# Editing a minibinder against a Moraxella BrnT family toxin

The target is a BrnT family toxin from Moraxella, possibly a single domain of the protein. The binder is a 78-residue minibinder.

Target sequence: MNQTHIINDITFEWDSNKALLISKTHGVTFQECATILFNPTTITKQDYRDYGERRFISTGCSDKARILTVVWTERYDKIRLITGFLASKDQIKEFYYG

Starting binder: NEAFDAFLAALARLRRDPDARTRDAFVDAAMAALADVLRRRPDLPEEEEQRILRVANRLDGLKYDPDEVERFLRRFAQ

Backbone model:
Amino acid sequence: MNQTHIINDITFEWDSNKALLISKTHGVTFQECATILFNPTTITKQDYRDYGERRFISTGCSDKARILTVVWTERYDKIRLITGFLASKDQIKEFYYG
Amino acid sequence: NEAFDAFLAALARLRRDPDARTRDAFVDAAMAALADVLRRRPDLPEEEEQRILRVANRLDGLKYDPDEVERFLRRFAQ
């Protein structure tokens, strides 16, 4: 079931079932994940695996001062959040030193 | 139940036409079925909850065997 949220005039969407699962598996919410996309220091790379759509992977600092990795895609006028988790030690190194 | 039936339909489509679209639909249906179990059974022992979450992690990382996912979800179909 898709949920739609507007944050800083940007429309985000995510699946409510996925939101429940990542909260339990990764200890993050999609609300927090969205906040890294407004941080100008966030590093974004394209995921070139064939998903039938273009996907992006961002690593950045959230509004709770945590470094997250977020997978997302563009849908017309929305950003769809696909998953998110606390960045690995290697991703944190890349964020700070890469 | 409805979530499991939807999962079986997605699995049948994946087996018939394996491509990126049917894989995404399968993962979405499997995730929905796992979430449905957690919602229906807040009383599950911690060990069982962790097993569900491990399957969800494998689906999220695309490290799954569809037949194993089916066998796992059948345990909760009743």

The target's site combines a helical stretch (N17, K18, L20, L21, K24, T25, H26), strand residues (including D15, R75, R80, I82 and T83) and a loop running from R49 to R55. The binder meets it with helix 2, helix 3 and the loop that follows. Every structure and outcome here is computed, and none is measured. Edits are always to the binder.

## Candidate 1: R39S

If the binder carries R39S, it is predicted to bind less strongly. In helix 2, R39 hydrogen-bonds to target N17 and packs against target L20. The serine variant has no reliable pose, so its contacts are unknown, though serine is probably too short to reach the same partners. R39 stays.

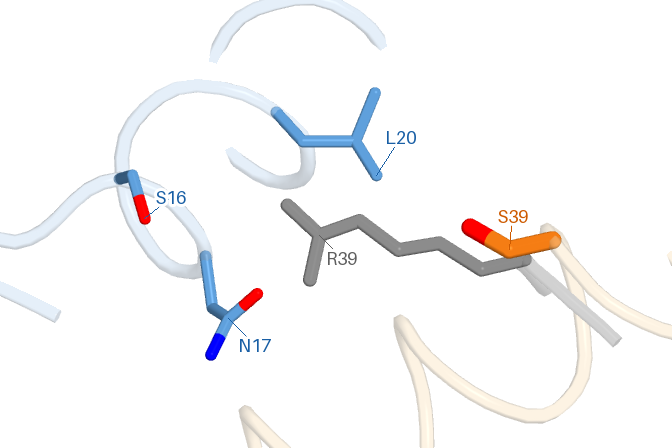
R39S beside target S16, N17 and L20, with the old side chain in gray, the new one in orange and target residues in blue. Dashes in these pictures mark polar contacts in a single prediction; only those that persist from model to model count as bonds in the text.

## Candidate 2: M31W

The M31W complex is modelled as weaker than that of the best design so far. Binder M31, in helix 2, rests on target K18 and L21. With tryptophan, no dependable placement emerges. Its broad, rigid ring system may not fit where flexible methionine does. The edit is dropped.

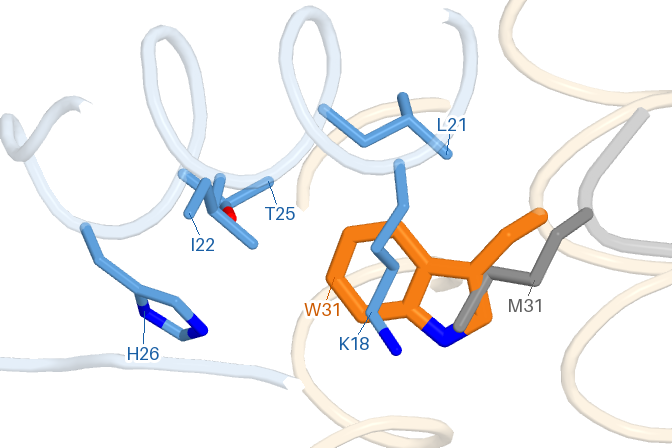
M31W with target K18, L21, I22, T25 and H26.

## Candidate 3: M31Y

M31Y is a probable improvement in predicted binding. Tyrosine packs against target K18 and L21, just as methionine does, so the partners alone do not explain the gain. A single flat ring may cover the leucine and the lysine's hydrocarbon stem better, without tryptophan's bulk. M31Y is carried forward.

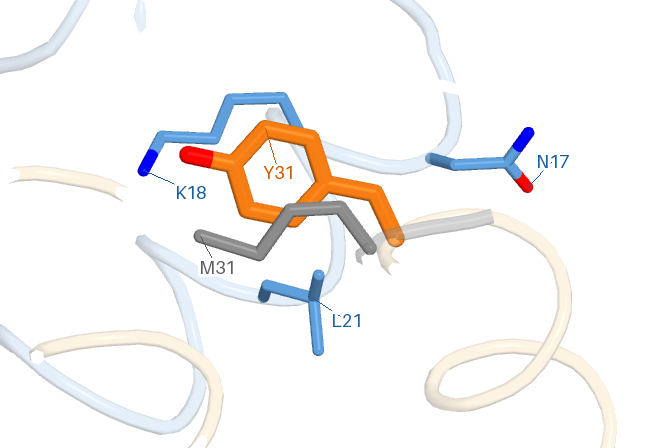
M31Y with target N17, K18 and L21.

## Candidate 4: N57D and L62P

With N57D and L62P, the binder is expected to bind far more strongly. In helix 3, N57 only grazes target T25 and H26, whereas D57 forms a salt bridge with target K18 and a hydrogen bond to H26. In the loop, L62 skims target D50, while P62 packs against target R49 and Y51. Binder D24 and D28 also gain salt bridges to target R75 and R80, respectively.

The added acid suits the lysine, and proline may steady the loop, but this candidate cannot divide the credit. Both edits are kept.

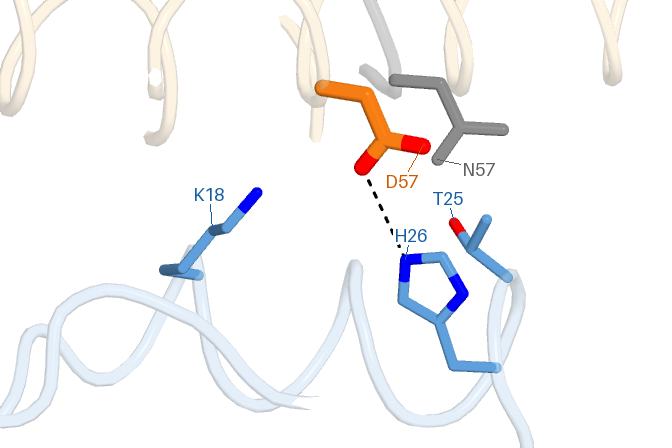
N57D with target K18, T25 and H26.

## Candidate 5: A35V

The A35V complex is computed to be tighter than that of the best design so far. Here alanine, in helix 2, touches only target N17; valine also reaches target L20 and L21. Its extra methyl groups plausibly fill space against these nonpolar side chains. A35V joins the design.

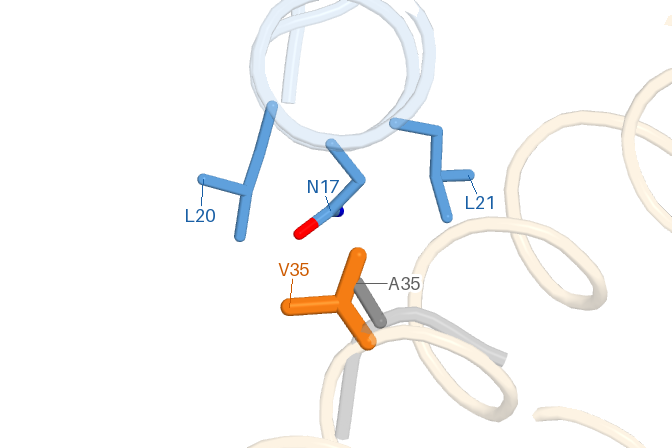
A35V with target N17, L20 and L21.

## Candidate 6: R39F and L53M

R39F with L53M is a probable impairment in the model. Binder residue 39 now makes only glancing contact with target L20, as either arginine or phenylalanine. In helix 3, M53 keeps leucine's packing on target K24 and adds T25, but binder V35 loses target L20. That loss may matter, although neither edit can be singled out. Neither is kept.

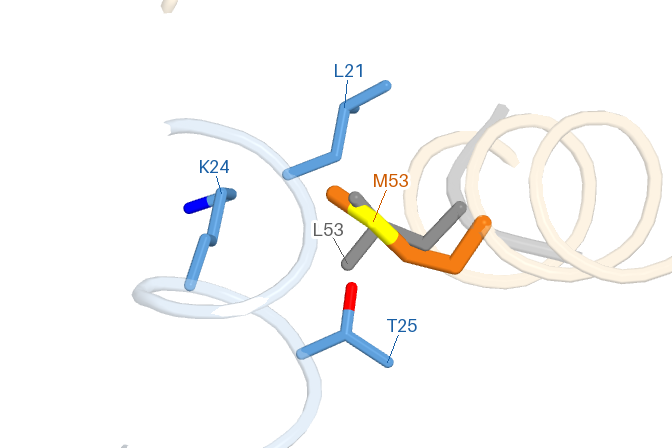
L53M with target L21, K24 and T25.

## Candidate 7: Y31M and D57N

If Y31M and D57N restore these two starting residues, predicted binding weakens. The pose shifts, and binder M31 packs on target N17 and K18, leaving L21. Binder N57 hydrogen-bonds to target K18, makes a backbone hydrogen bond with R55 and packs on I82 and T83, but lacks aspartate's salt bridge to K18 and bond to H26.

Binder D24 and D28 lose their salt bridges too, and new contacts elsewhere apparently do not compensate. The result fits the earlier gains without isolating either reversal. Y31 and D57 remain.

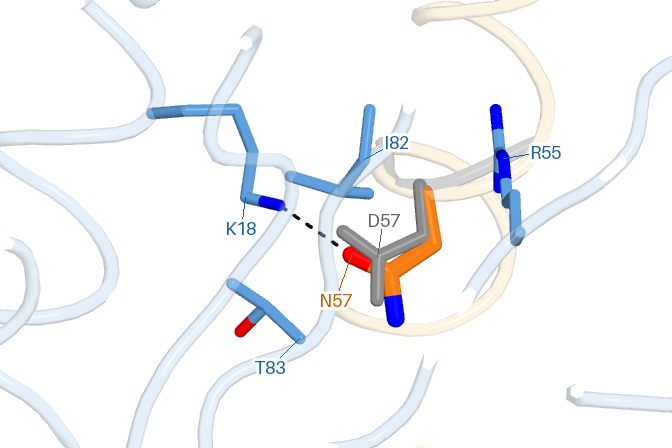
D57N with target K18, R55, I82 and T83, the old binder laid onto the new pose.

## Candidate 8: R39F and D60Y

The complex with R39F and D60Y is predicted to be much weaker, and has no trustworthy pose. Binder R39 has little contact to lose. D60, in helix 3, forms a salt bridge with target K18, makes a backbone hydrogen bond with R55, and both hydrogen-bonds to and packs on T83. Removing this acid is the likelier cause, though the edits are not separated here. Both are dropped.

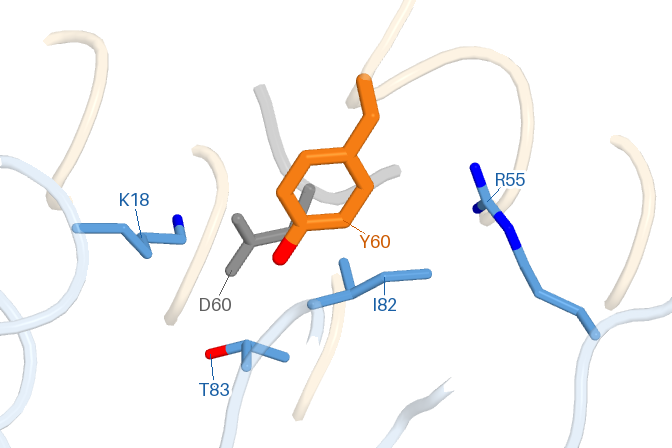
D60Y with target K18, R55, I82 and T83.

## Candidate 9: D24Q

D24Q is a probable wash for predicted binding. Binder D24, in helix 2, pairs with target R75 but lies near the like charge of target E53. Neutral glutamine removes that repulsion and hydrogen-bonds to R75 in place of the salt bridge. The two effects may cancel. D24 is retained.

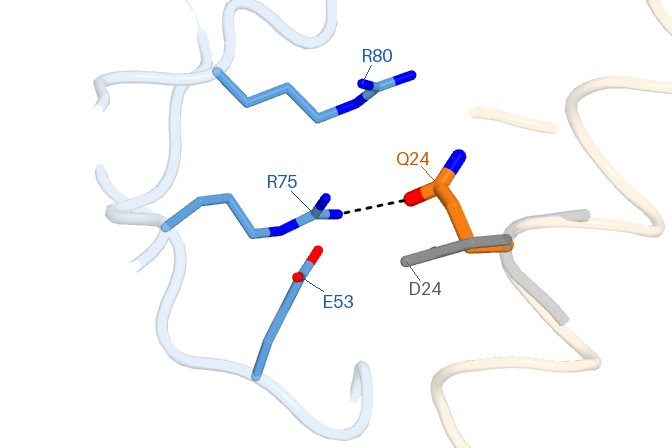
D24Q with target E53, R75 and R80.

## Candidate 10: D60F

Edited by D60F, the binder is expected to bind far less strongly. No credible pose is found. Phenylalanine cannot reproduce the aspartate side chain's salt bridge to target K18 or hydrogen bond to target T83, and its ring may crowd the site. As a lone edit, it shows that the predictions are sensitive to position 60 itself. D60 stays.

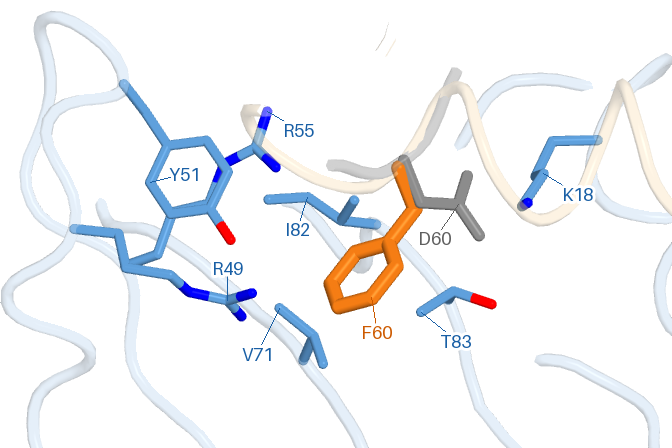
D60F with nearby target residues, including K18, R55, I82 and T83.

## Candidate 11: V35Y and A56I

The V35Y and A56I complex is modelled as much weaker than that of the best design so far. Binder V35 and helix 3's A56 both lie against target L21, and both edits add bulk. Crowding is a reasonable guess, but the pose is too uncertain to confirm it or blame either edit. Both are discarded.

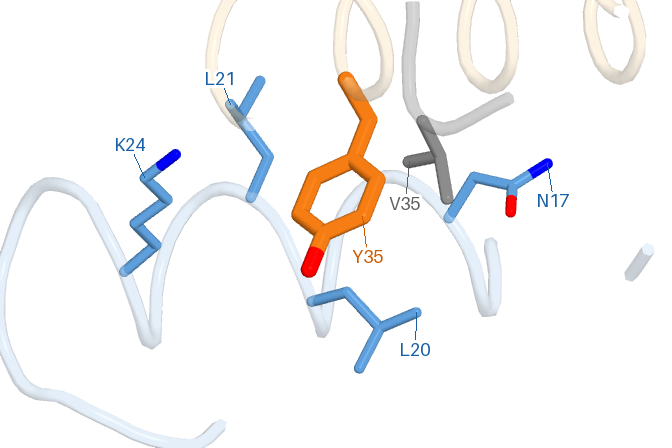
V35Y with target N17, L20, L21 and K24.

## Candidate 12: D28Y

D28Y probably leaves predicted binding about the same. Binder D28, in helix 2, forms a salt bridge with target R80 while sitting close to the acidic target D15. Tyrosine packs on both and hydrogen-bonds to R80. Added packing and relief from repulsion seem to offset the lost charge pair. D28 is retained.

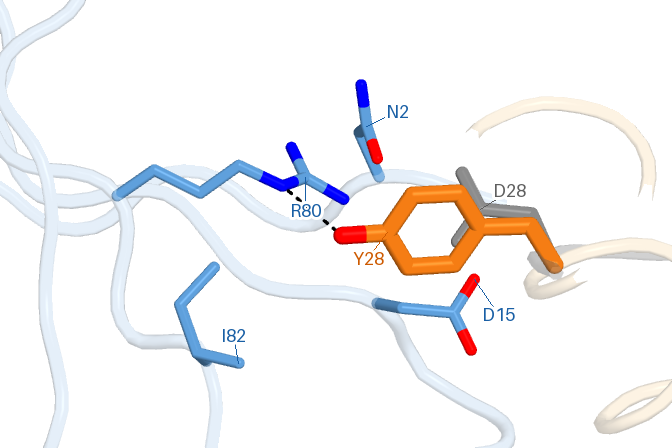
D28Y with target N2, D15, R80 and I82.

## Candidate 13: L53V and P62G

Given L53V and P62G, the binder is predicted to bind much less strongly, with no reliable placement. Valine shortens the side chain that lies on target K24. Glycine removes the ring that meets target R49 and Y51, and probably loosens the binder's loop. Either could contribute, and neither is adopted.

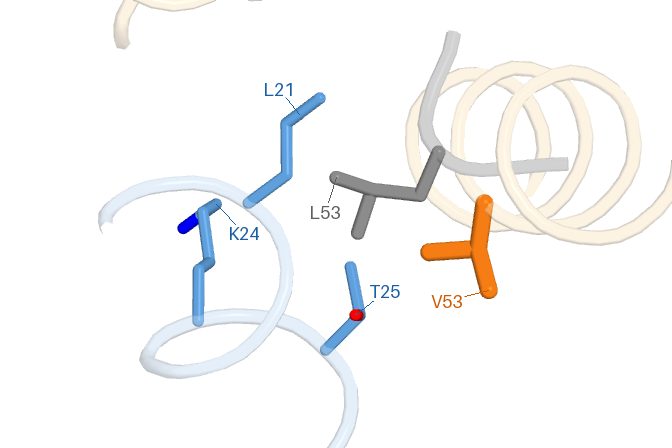
L53V with target L21, K24 and T25.

## Candidate 14: E49R

The E49R complex is computed to be far weaker. Binder E49, in helix 3, only brushes target K24 in the best design so far, and arginine finds no stable partner. The pose shifts, and although some new contacts form, binder D24 and D28 lose their salt bridges to target R75 and R80.

So slight an original contact does not explain the size of the drop. Reversing the charge near a lysine-bearing target helix may disfavor the original pose. E49 stays.

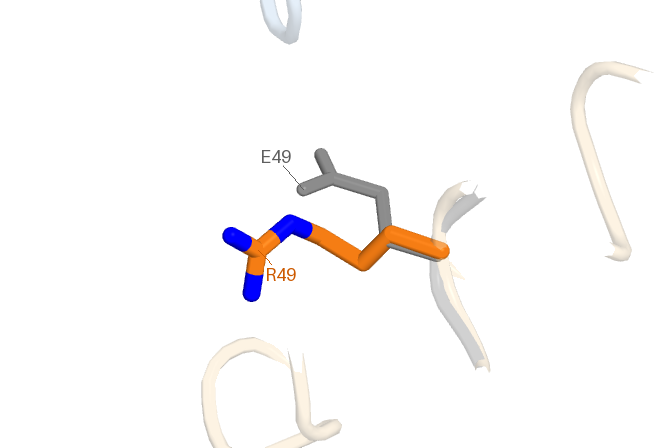
E49R, with the old binder laid onto the new pose and no target residue close enough to be drawn.

## Candidate 15: V35A and D60Y

V35A with D60Y is a probable large impairment in the model. Binder A35 keeps target N17 but gives up L20 and L21. Binder Y60 still packs on target T83, without aspartate's salt bridge or hydrogen bonds. Binder D57 also loses its salt bridge to target K18, and L38 leaves target K24.

New hydrogen bonds from binder Y31 to target K18 and binder R39 to target N17 evidently fall short. Candidates 5 and 10 suggest that both edits cost something. Both are dropped.

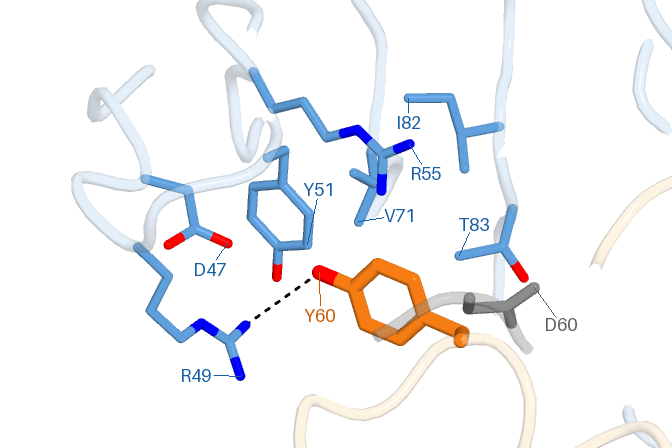
D60Y with nearby target residues, including R49, Y51, R55 and T83.

## Candidate 16: A56S

With A56S, the binder is expected to bind about as strongly. Serine keeps alanine's packing on target L21 and adds hydrogen bonding with target K18, partly through backbone. Binder L53 also gains target T25. These additions bring no clear benefit, perhaps because burying a hydroxyl has its own cost. A56 is retained.

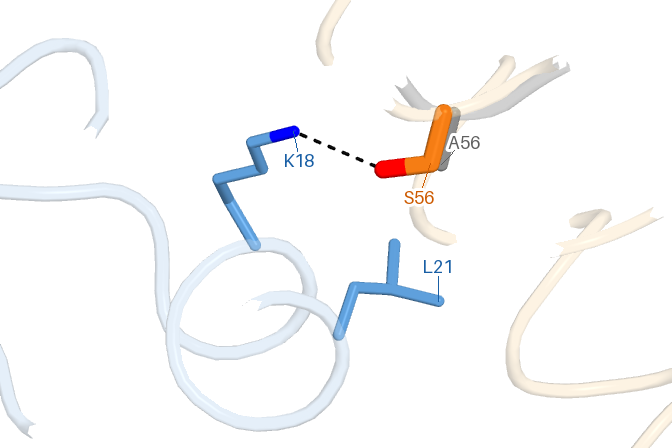
A56S with target K18 and L21.

## Candidate 17: P62Y

The P62Y complex is predicted to be much weaker than that of the best design so far. Tyrosine hydrogen-bonds to target R55 but loses proline's packing on target R49 and Y51. Binder L53 again picks up target T25. Proline's compact shape and backbone restraint appear to be worth more than these additions. P62 stays.

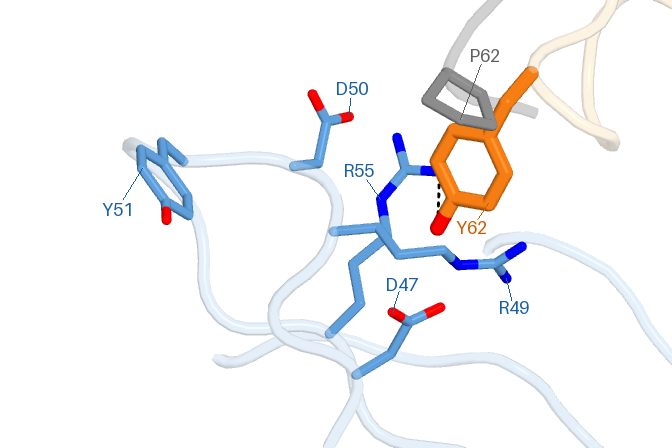
P62Y with target D47, R49, D50, Y51 and R55.

## Candidate 18: Y31R

Y31R is a probable large setback for predicted binding. Arginine still packs on target K18 and L21, and adds a salt bridge to target D15. However, binder D28 loses its bridge to target R80, and binder L38 comes off target K24. A positive charge beside target K18 may unsettle the surrounding interface. The edit is dropped.

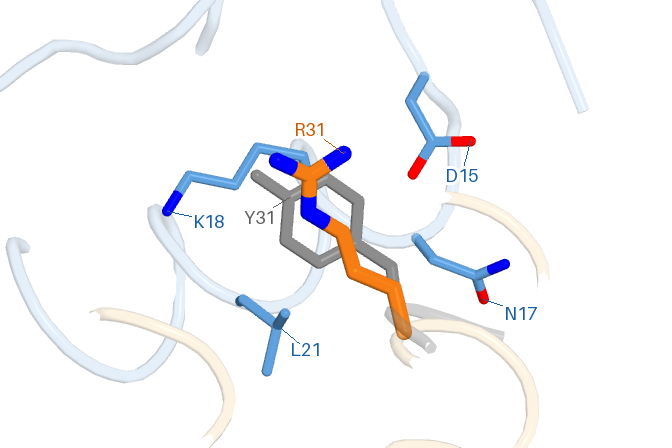
Y31R with target D15, N17, K18 and L21.

## Candidate 19: P62E

If the binder carries P62E, it is modelled to bind far less strongly. Glutamate scarcely meets target R49 and Y51, where proline packs, and it forms no salt bridge with that arginine. As with tyrosine, lost packing and a freer loop are plausible causes. P62 is kept.

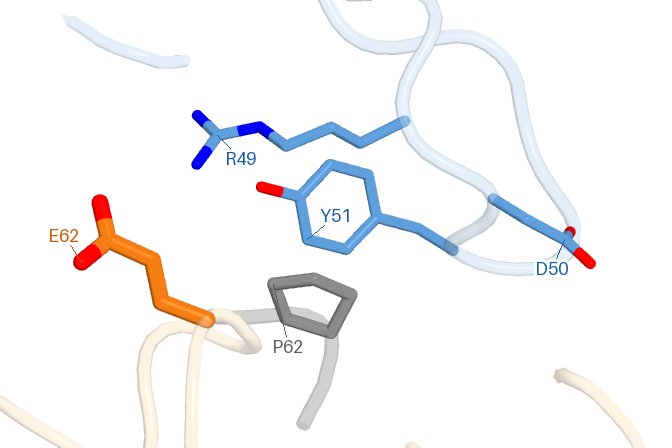
P62E with target R49, D50 and Y51.

## The final design

The best design overall is candidate 5, which carries M31Y, A35V, N57D and L62P. Its modelled interface is confident, and it is predicted to bind far better than the starting binder.

Final binder: NEAFDAFLAALARLRRDPDARTRDAFVDAAYAALVDVLRRRPDLPEEEEQRILRVADRLDGPKYDPDEVERFLRRFAQ

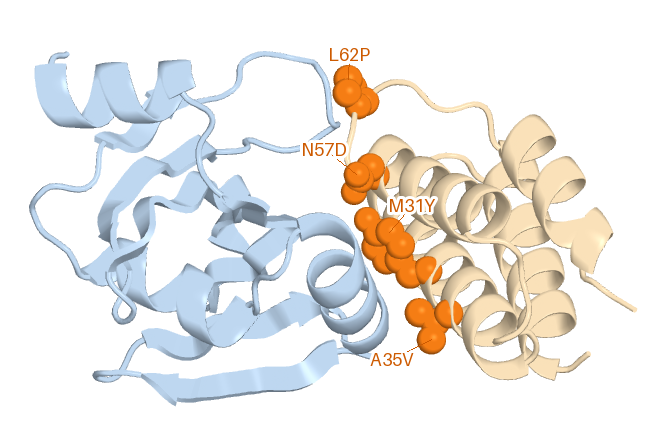
The whole final complex, with the target in pale blue, the binder in pale orange and the side chains that differ from the start as orange spheres.

## What this target wants from a binder

The predictions favor closely fitted packing along the target's helical stretch. At binder position 31, tyrosine covers target K18 and L21 better than methionine, tryptophan or arginine appears to. Valine at 35 reaches target N17, L20 and L21. A small residue at 56, alanine or serine, sits on target L21, while binder L38 and L53 lie against target K24.

They also favor acids around target K18. Binder D60 links it with target T83, and D57 links it with H26, although D57 is never tested alone. In the binder's loop, proline at 62 is preferred against target R49 and Y51. Binder positions 24 and 28 are more forgiving: each faces both an arginine and an acid, and glutamine at 24 or tyrosine at 28 does about as well as aspartate.

The predictions disfavor aromatic rings at binder position 60, replacing P62, arginine at 31 or 49, and enlarging 35 and 56 together. An added salt bridge or hydrogen bond does not ensure a predicted gain, especially when existing packing or charge pairs are lost.